# Mutating a minibinder against a Pandoravirus protein

The target is the Hydrolase 3 incomplete domain containing protein from Pandoravirus, or possibly one domain of it.

Target sequence: MNDMETSPHSYPASLVVVFDLDDTLVRYTKRGAKVPRETWHALRRLHENGVQLYVVSYNPAAPFLVAQLGLSKYIDYIVTGVPPRTNLLDVLTTRVDLPPWFLYIDDRADNIKEIEAQWTEAECALVGPETTVSCQFIVEIILGS

Starting binder: MFFIYAFRPKEFEEIPKKVYERIEKKFGPSVESLENNLSIYLLNPEFEKAFYKIYEEVVEESQ

Backbone model:
Amino acid sequence: MNDMETSPHSYPASLVVVFDLDDTLVRYTKRGAKVPRETWHALRRLHENGVQLYVVSYNPAAPFLVAQLGLSKYIDYIVTGVPPRTNLLDVLTTRVDLPPWFLYIDDRADNIKEIEAQWTEAECALVGPETTVSCQFIVEIILGS
Amino acid sequence: MFFIYAFRPKEFEEIPKKVYERIEKKFGPSVESLENNLSIYLLNPEFEKAFYKIYEEVVEESQ
């Protein structure tokens, strides 16, 4: 049965997605940082549909990596800084319109617990090492919520 | 040494340019190579240390 296909017009109005960078959008090998093909495609599709895409990262080089990896045209705002994760989200709320409901995607469960405690309407998803942020991954968060 | 940066990537152009130009002058990797391969260069701990020092200097000078 295939009656739950996502199209540009099926995204919730004013959808916002907040991502961690390292081990979420970007994977590391001994040859440096890479964006998986499915993740690249997902960011492009979300961007084409007017979804606001934000990055929060403890990595001070995040802006350089976003530029190196060709992501600058898809990411609408970046916040970098030091733990805890709520520090970065608090800053984000002062710079952009962050609605009460947004998707939060991170590879670390401790970050997710911090976000859930403070942003109780946020829909958080854990990206494990065997998983990739893809269009399907995003759709499953939205539909399973 | 690190502090919070918050910005739109489309507006963040001058700081990377200044950082890469300064690295090119001091160490030799070209701006083009740095722009395309930074994550590989950062695997070297001595380069990483120099990169963050220069980055911090450029940010401080821009304020």

Every structure here, and every gain, loss or tie, is a computational estimate rather than a measurement.

## Round 1: Val19→Thr

Problem: Val19, in the binder's first helix, rests against target Phe64. Is Val19→Thr a predicted upgrade over the parent sequence, the best design so far?

Solution: No, it is a large downgrade and is dropped. No reliable bound structure emerges, so contacts cannot explain the loss.

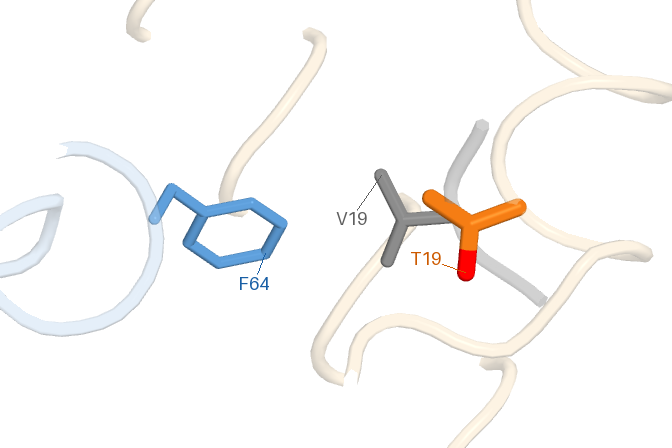
Val19→Thr overlaid on the earlier pose beside target Phe64, with the old side chain gray, the new one orange and the target blue. Here and below, any dashes link polar atoms that lie close in one sampled model; the description keeps to bonds found in a majority of the models.

## Round 2: Phe51→Ile

Problem: Phe51, in the binder's third helix, also meets target Phe64. Does Phe51→Ile compromise predicted binding?

Solution: Yes, severely. The binder's placement becomes uncertain; perhaps isoleucine cannot replace the ring's packing.

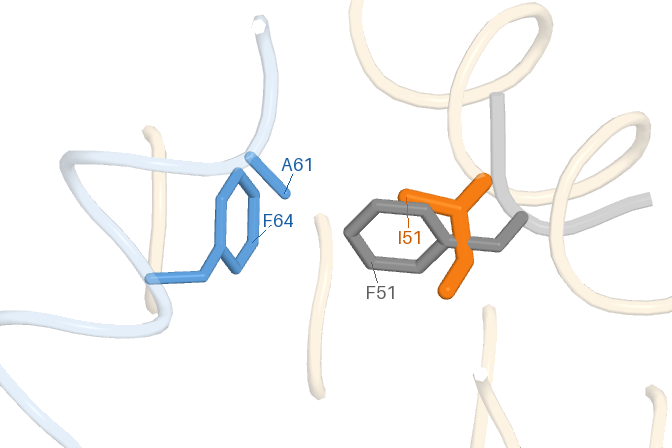
Phe51→Ile overlaid on the earlier pose, with target Ala61 and Phe64.

## Round 3: Pro16→Tyr

Problem: Pro16, in the binder's first helix, touches target Phe64. How would modelled binding shift with Pro16→Tyr?

Solution: It would probably strengthen, and this becomes the parent sequence. Tyrosine reaches target Phe64, Ala67 and Gln68, likely covering more of that helix. Binder Tyr20 and Glu35 gain hydrogen bonds to target Gln68.

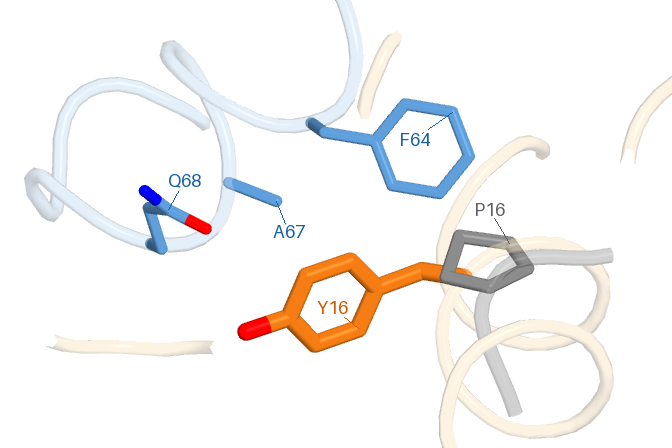
Pro16→Tyr with target Phe64, Ala67 and Gln68.

## Round 4: Pro9→Met

Problem: Pro9, just past the binder's strand, contacts target Val66, Ser72, Ile75, Asp76 and Ile78. What would you expect Pro9→Met to do to binding?

Solution: Probably strengthen it, so the mutation is kept. Methionine adds target Pro63 and a backbone hydrogen bond with Asp76, which also forms a salt bridge with binder Arg8. A flexible nonpolar side chain and an available backbone NH may both help.

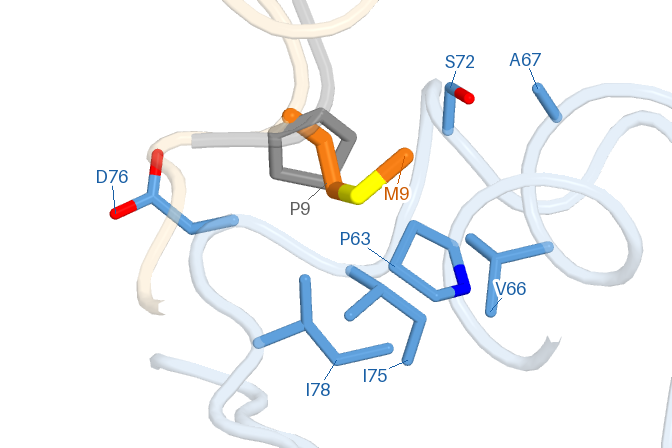
Pro9→Met with target Pro63, Val66, Ala67, Ser72, Ile75, Asp76 and Ile78.

## Round 5: Arg8→Pro and Tyr20→Arg

Problem: The binder's Arg8 pairs with target Asp76 and leans on Tyr77. Its Tyr20 touches target Phe64 and hydrogen-bonds to Gln68. Are Arg8→Pro and Tyr20→Arg a predicted upgrade?

Solution: No, a steep downgrade. Pro8 keeps Tyr77 but loses the salt bridge, and Arg20 makes no lasting contact. Either loss could be responsible.

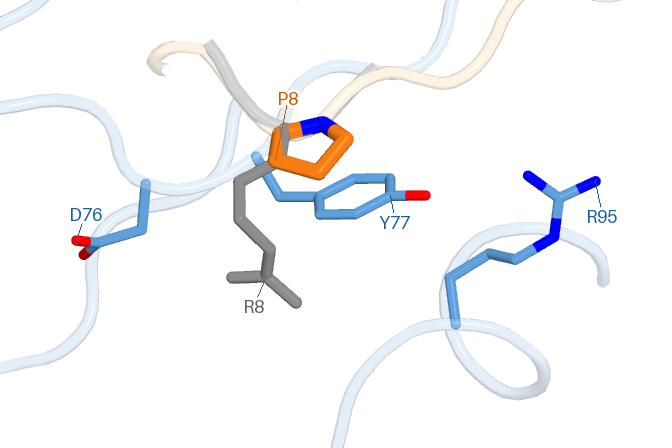
Arg8→Pro with target Asp76, Tyr77 and Arg95.

## Round 6: Phe12→Arg and Phe51→Trp

Problem: Binder Phe12 lies against target Pro63 and Phe64, and binder Phe51 against Phe64. Do Phe12→Arg and Phe51→Trp compromise predicted binding?

Solution: Yes, greatly. The binder shifts, Arg12 loses steady contact, and Trp51 meets target Pro60 and Ala61 instead. Charge, bulk or both may disrupt this nonpolar cluster.

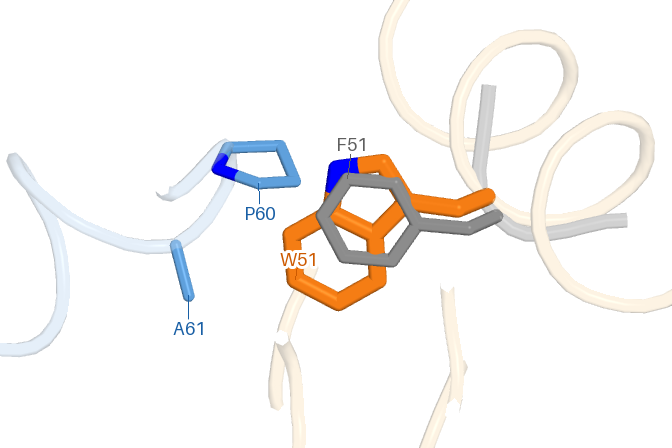
Phe51→Trp with target Pro60 and Ala61, the old binder overlaid on the new pose.

## Round 7: Tyr5→His and Tyr16→Val

Problem: The binder's Tyr5 shares a backbone hydrogen bond with target Thr80, while its Tyr16 covers target Phe64, Ala67 and Gln68. How would modelled binding shift with Tyr5→His and Tyr16→Val?

Solution: Probably very little, and the parent sequence stays. His5 keeps the backbone bond, while Val16 touches only Phe64. Tyrosine's extra reach may be dispensable here, or histidine may compensate.

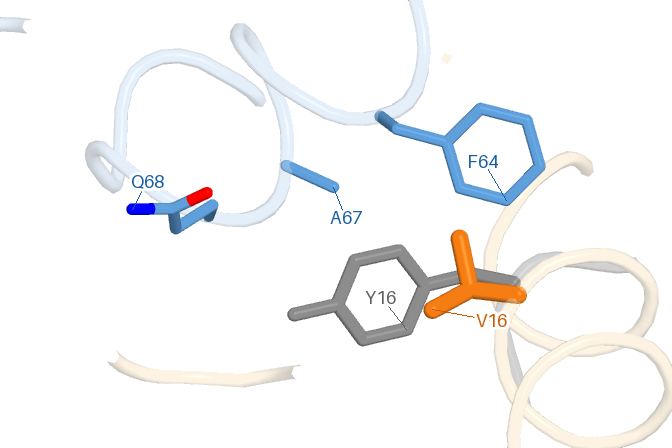
Tyr16→Val with target Phe64, Ala67 and Gln68.

## Round 8: Arg8→Lys and Tyr20→Trp

Problem: Binder Arg8 engages target Asp76 and Tyr77; binder Tyr20 engages target Phe64 and Gln68. What would you expect from Arg8→Lys with Tyr20→Trp?

Solution: Probably weaker binding. Lys8 retains Tyr77 but, despite its charge, forms no salt bridge, and Trp20 only grazes Phe64 and Gln68. Geometry may matter at either site.

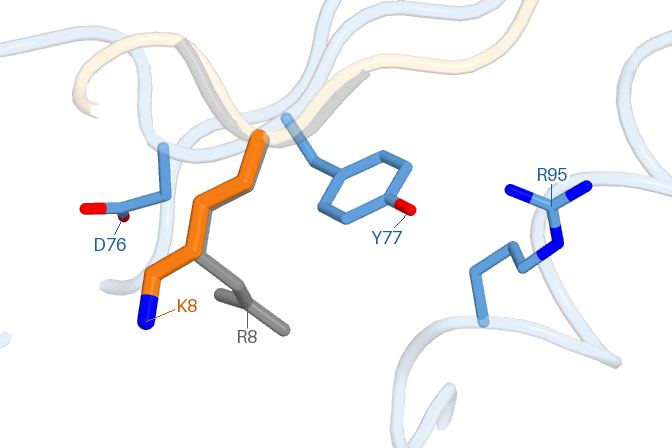
Arg8→Lys with target Asp76, Tyr77 and Arg95.

## Round 9: Phe51→Leu

Problem: Binder Phe51 sits against target Phe64. Is Phe51→Leu a predicted upgrade?

Solution: No, it is a major downgrade. Leucine touches target Ala61 instead, and binder Tyr52 loses its hold on that residue. As with isoleucine, being nonpolar seems insufficient.

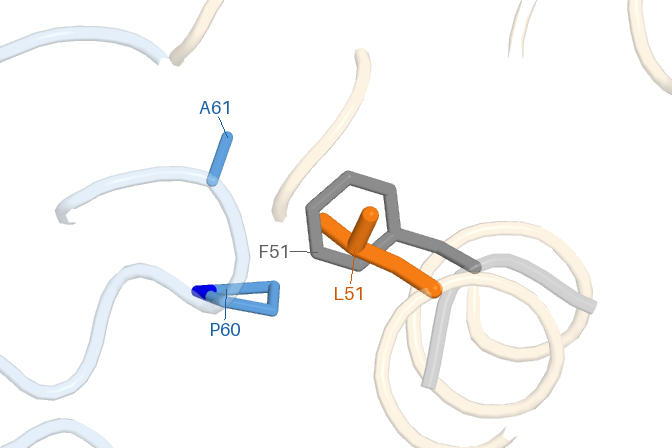
Phe51→Leu with target Pro60 and Ala61, the old binder overlaid on the new pose.

## Round 10: Arg8→Asp and Met9→Pro

Problem: Binder Arg8 and Met9 both bond to target Asp76, and Met9 nestles among target Pro63, Val66, Ser72, Ile75 and Ile78. Do Arg8→Asp and Met9→Pro compromise predicted binding?

Solution: Yes. Both bonds vanish, as does the Pro63 contact. Aspartate may repel Asp76, and proline cannot donate a backbone hydrogen bond, but their effects are not separated.

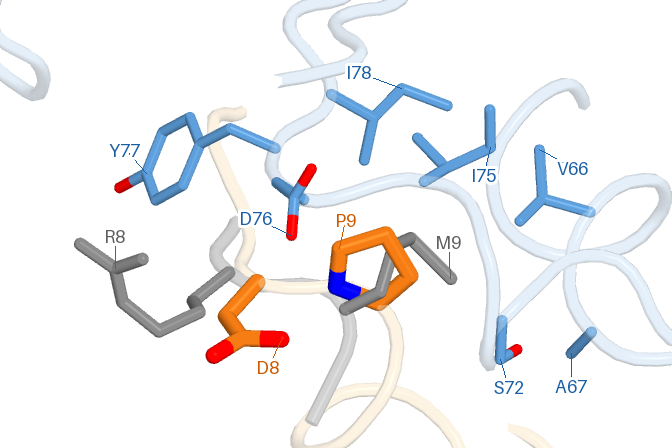
Arg8→Asp and Met9→Pro with target Val66, Ala67, Ser72, Ile75, Asp76, Tyr77 and Ile78.

## Round 11: Met9→Arg and Tyr41→Leu

Problem: Binder Met9 occupies the patch around target Pro63, Val66 and Ile78. Tyr41, in the binder's second helix, has no stable contact. How would modelled binding shift with Met9→Arg and Tyr41→Leu?

Solution: It would likely weaken sharply. Arg9 leaves those nonpolar residues, hydrogen-bonds to the target backbone at Ser72 and Ile75, and takes Arg8's salt bridge to Asp76. Polar bonds may not repay the lost packing, though Leu41, still out of contact, could also contribute.

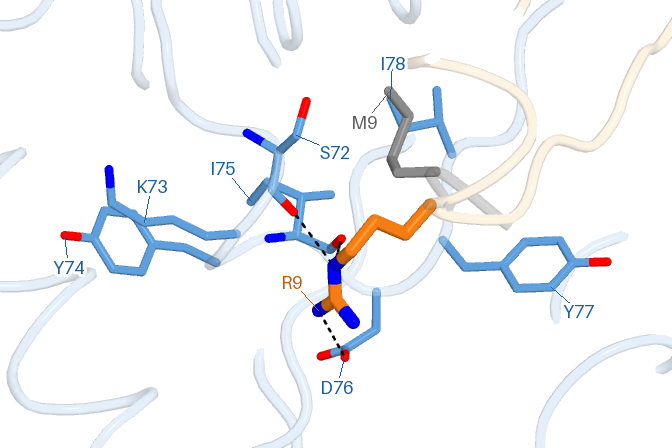
Met9→Arg with target residues Ser72 through Ile78.

## Round 12: Tyr55→Asn

Problem: Tyr55, in the binder's third helix, touches target Phe64. What would you expect Tyr55→Asn to do to binding?

Solution: Probably weaken it greatly. Asparagine keeps Phe64 and adds a hydrogen bond to the backbone of target Pro60, but binder Tyr16 loses target Ala67 and Gln68. The ring's bulk may be worth more than the new bond.

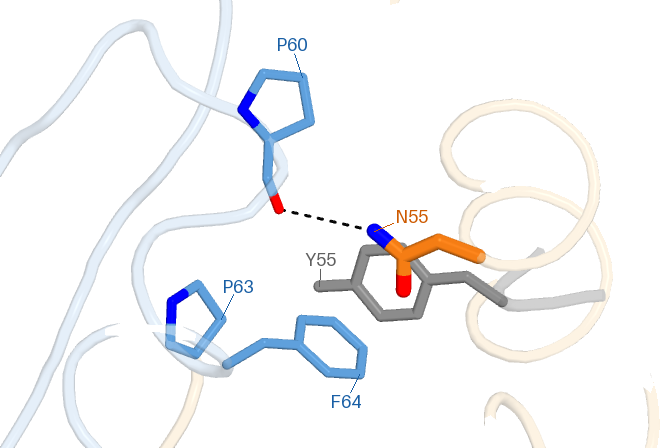
Tyr55→Asn with target Pro60, Pro63 and Phe64.

## Round 13: Leu38→Ala

Problem: Leu38, in the binder's second helix, presses on target Phe64. Is Leu38→Ala a predicted upgrade?

Solution: No, it is a large downgrade. Alanine merely brushes target Ala33, Gln68 and Leu69, and is probably too short to help enclose Phe64.

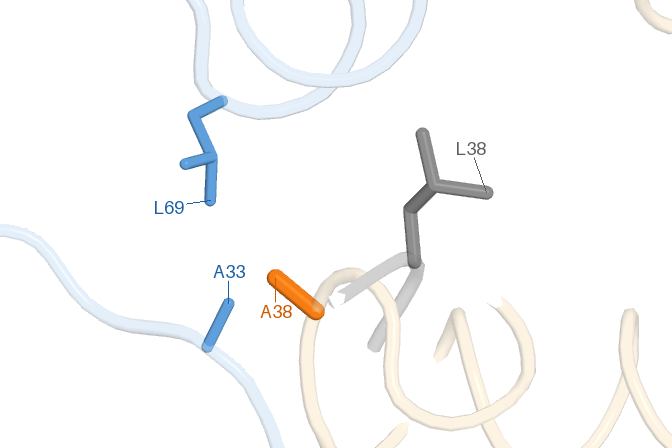
Leu38→Ala with target Ala33 and Leu69, the old binder overlaid on the new pose.

## Round 14: Phe51→Tyr and Tyr52→Val

Problem: Binder Phe51 contacts target Phe64. Binder Tyr52 covers target Pro60 and Ala61, hydrogen-bonding to the latter's backbone. Do Phe51→Tyr and Tyr52→Val compromise predicted binding?

Solution: Yes, heavily. Tyr51 keeps Phe64, while Val52 loses Ala61 and scarcely reaches Pro60. That lost coverage is a plausible cause, but so is the added hydroxyl at 51.

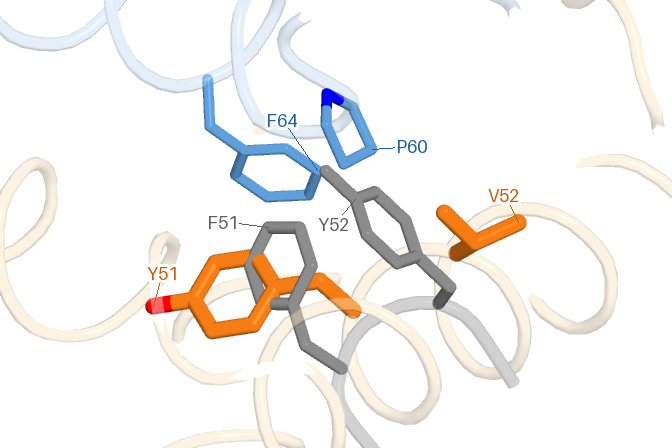
Phe51→Tyr and Tyr52→Val with target Pro60 and Phe64, the old binder overlaid on the new pose.

## Round 15: Leu34→Gln

Problem: Leu34, in the binder's second helix, only skims target Gln68. How would modelled binding shift with Leu34→Gln?

Solution: It would likely weaken a great deal. Glutamine makes the same faint contact, yet binder Arg8, Tyr20 and Tyr52 all lose polar bonds to the target. Local contacts do not explain this; leucine may support the binder's fold.

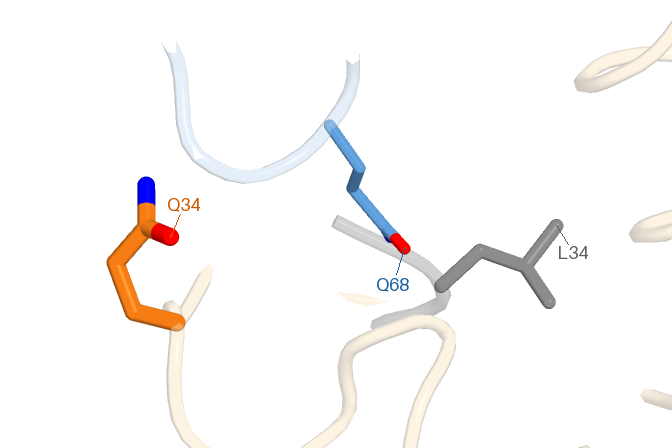
Leu34→Gln with target Gln68, the old binder overlaid on the new pose.

## Round 16: Val19→Thr and Asn44→Asp

Problem: Binder Val19 touches target Phe64, while Asn44, in a binder loop, has no regular contact. What would you expect from Val19→Thr with Asn44→Asp?

Solution: Probably stronger binding, and both mutations are kept. Thr19 still meets Phe64 and Asp44 stays out of contact, so the interface offers no explanation. Given round 1, threonine's effect seems to depend on its context, which now includes Met9, Tyr16 and Asp44.

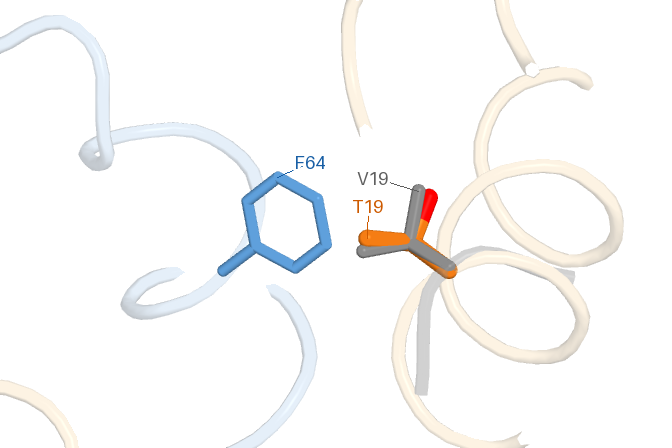
Val19→Thr with target Phe64.

## The resulting design

The best design carries Pro9→Met, Pro16→Tyr, Val19→Thr and Asn44→Asp. It is predicted to bind far better than the starting binder, with a confidently modelled interface.

Final binder: MFFIYAFRMKEFEEIYKKTYERIEKKFGPSVESLENNLSIYLLDPEFEKAFYKIYEEVVEESQ

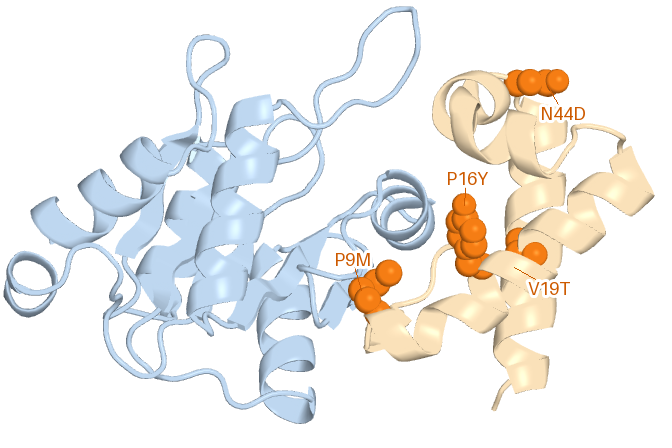
The final complex, with the target pale blue, the binder pale orange and the mutated side chains as orange spheres.

## What this target wants

The predictions favor enclosing target Phe64 with large, mostly aromatic side chains: binder Phe12, Tyr20, Leu38, Phe51 and Tyr55. Tyrosine suits binder position 16, though valine ties when paired with His5. Binder Tyr52 extends the coverage to target Pro60 and Ala61.

They also favor a binder strand whose positions 5 and 7 pair through the backbone with target Thr80 and Ile78. It is best followed by Arg8, bridging to target Asp76, and a flexible nonpolar residue such as Met9, packed near target Val66 and Ile78.

The predictions argue against shrinking binder positions 38, 51 or 55, or making Leu34 polar. Arginine at 9, 12 or 20 also fares poorly, although only tested alongside other mutations. Extra hydrogen bonds do not appear to make up for lost nonpolar packing.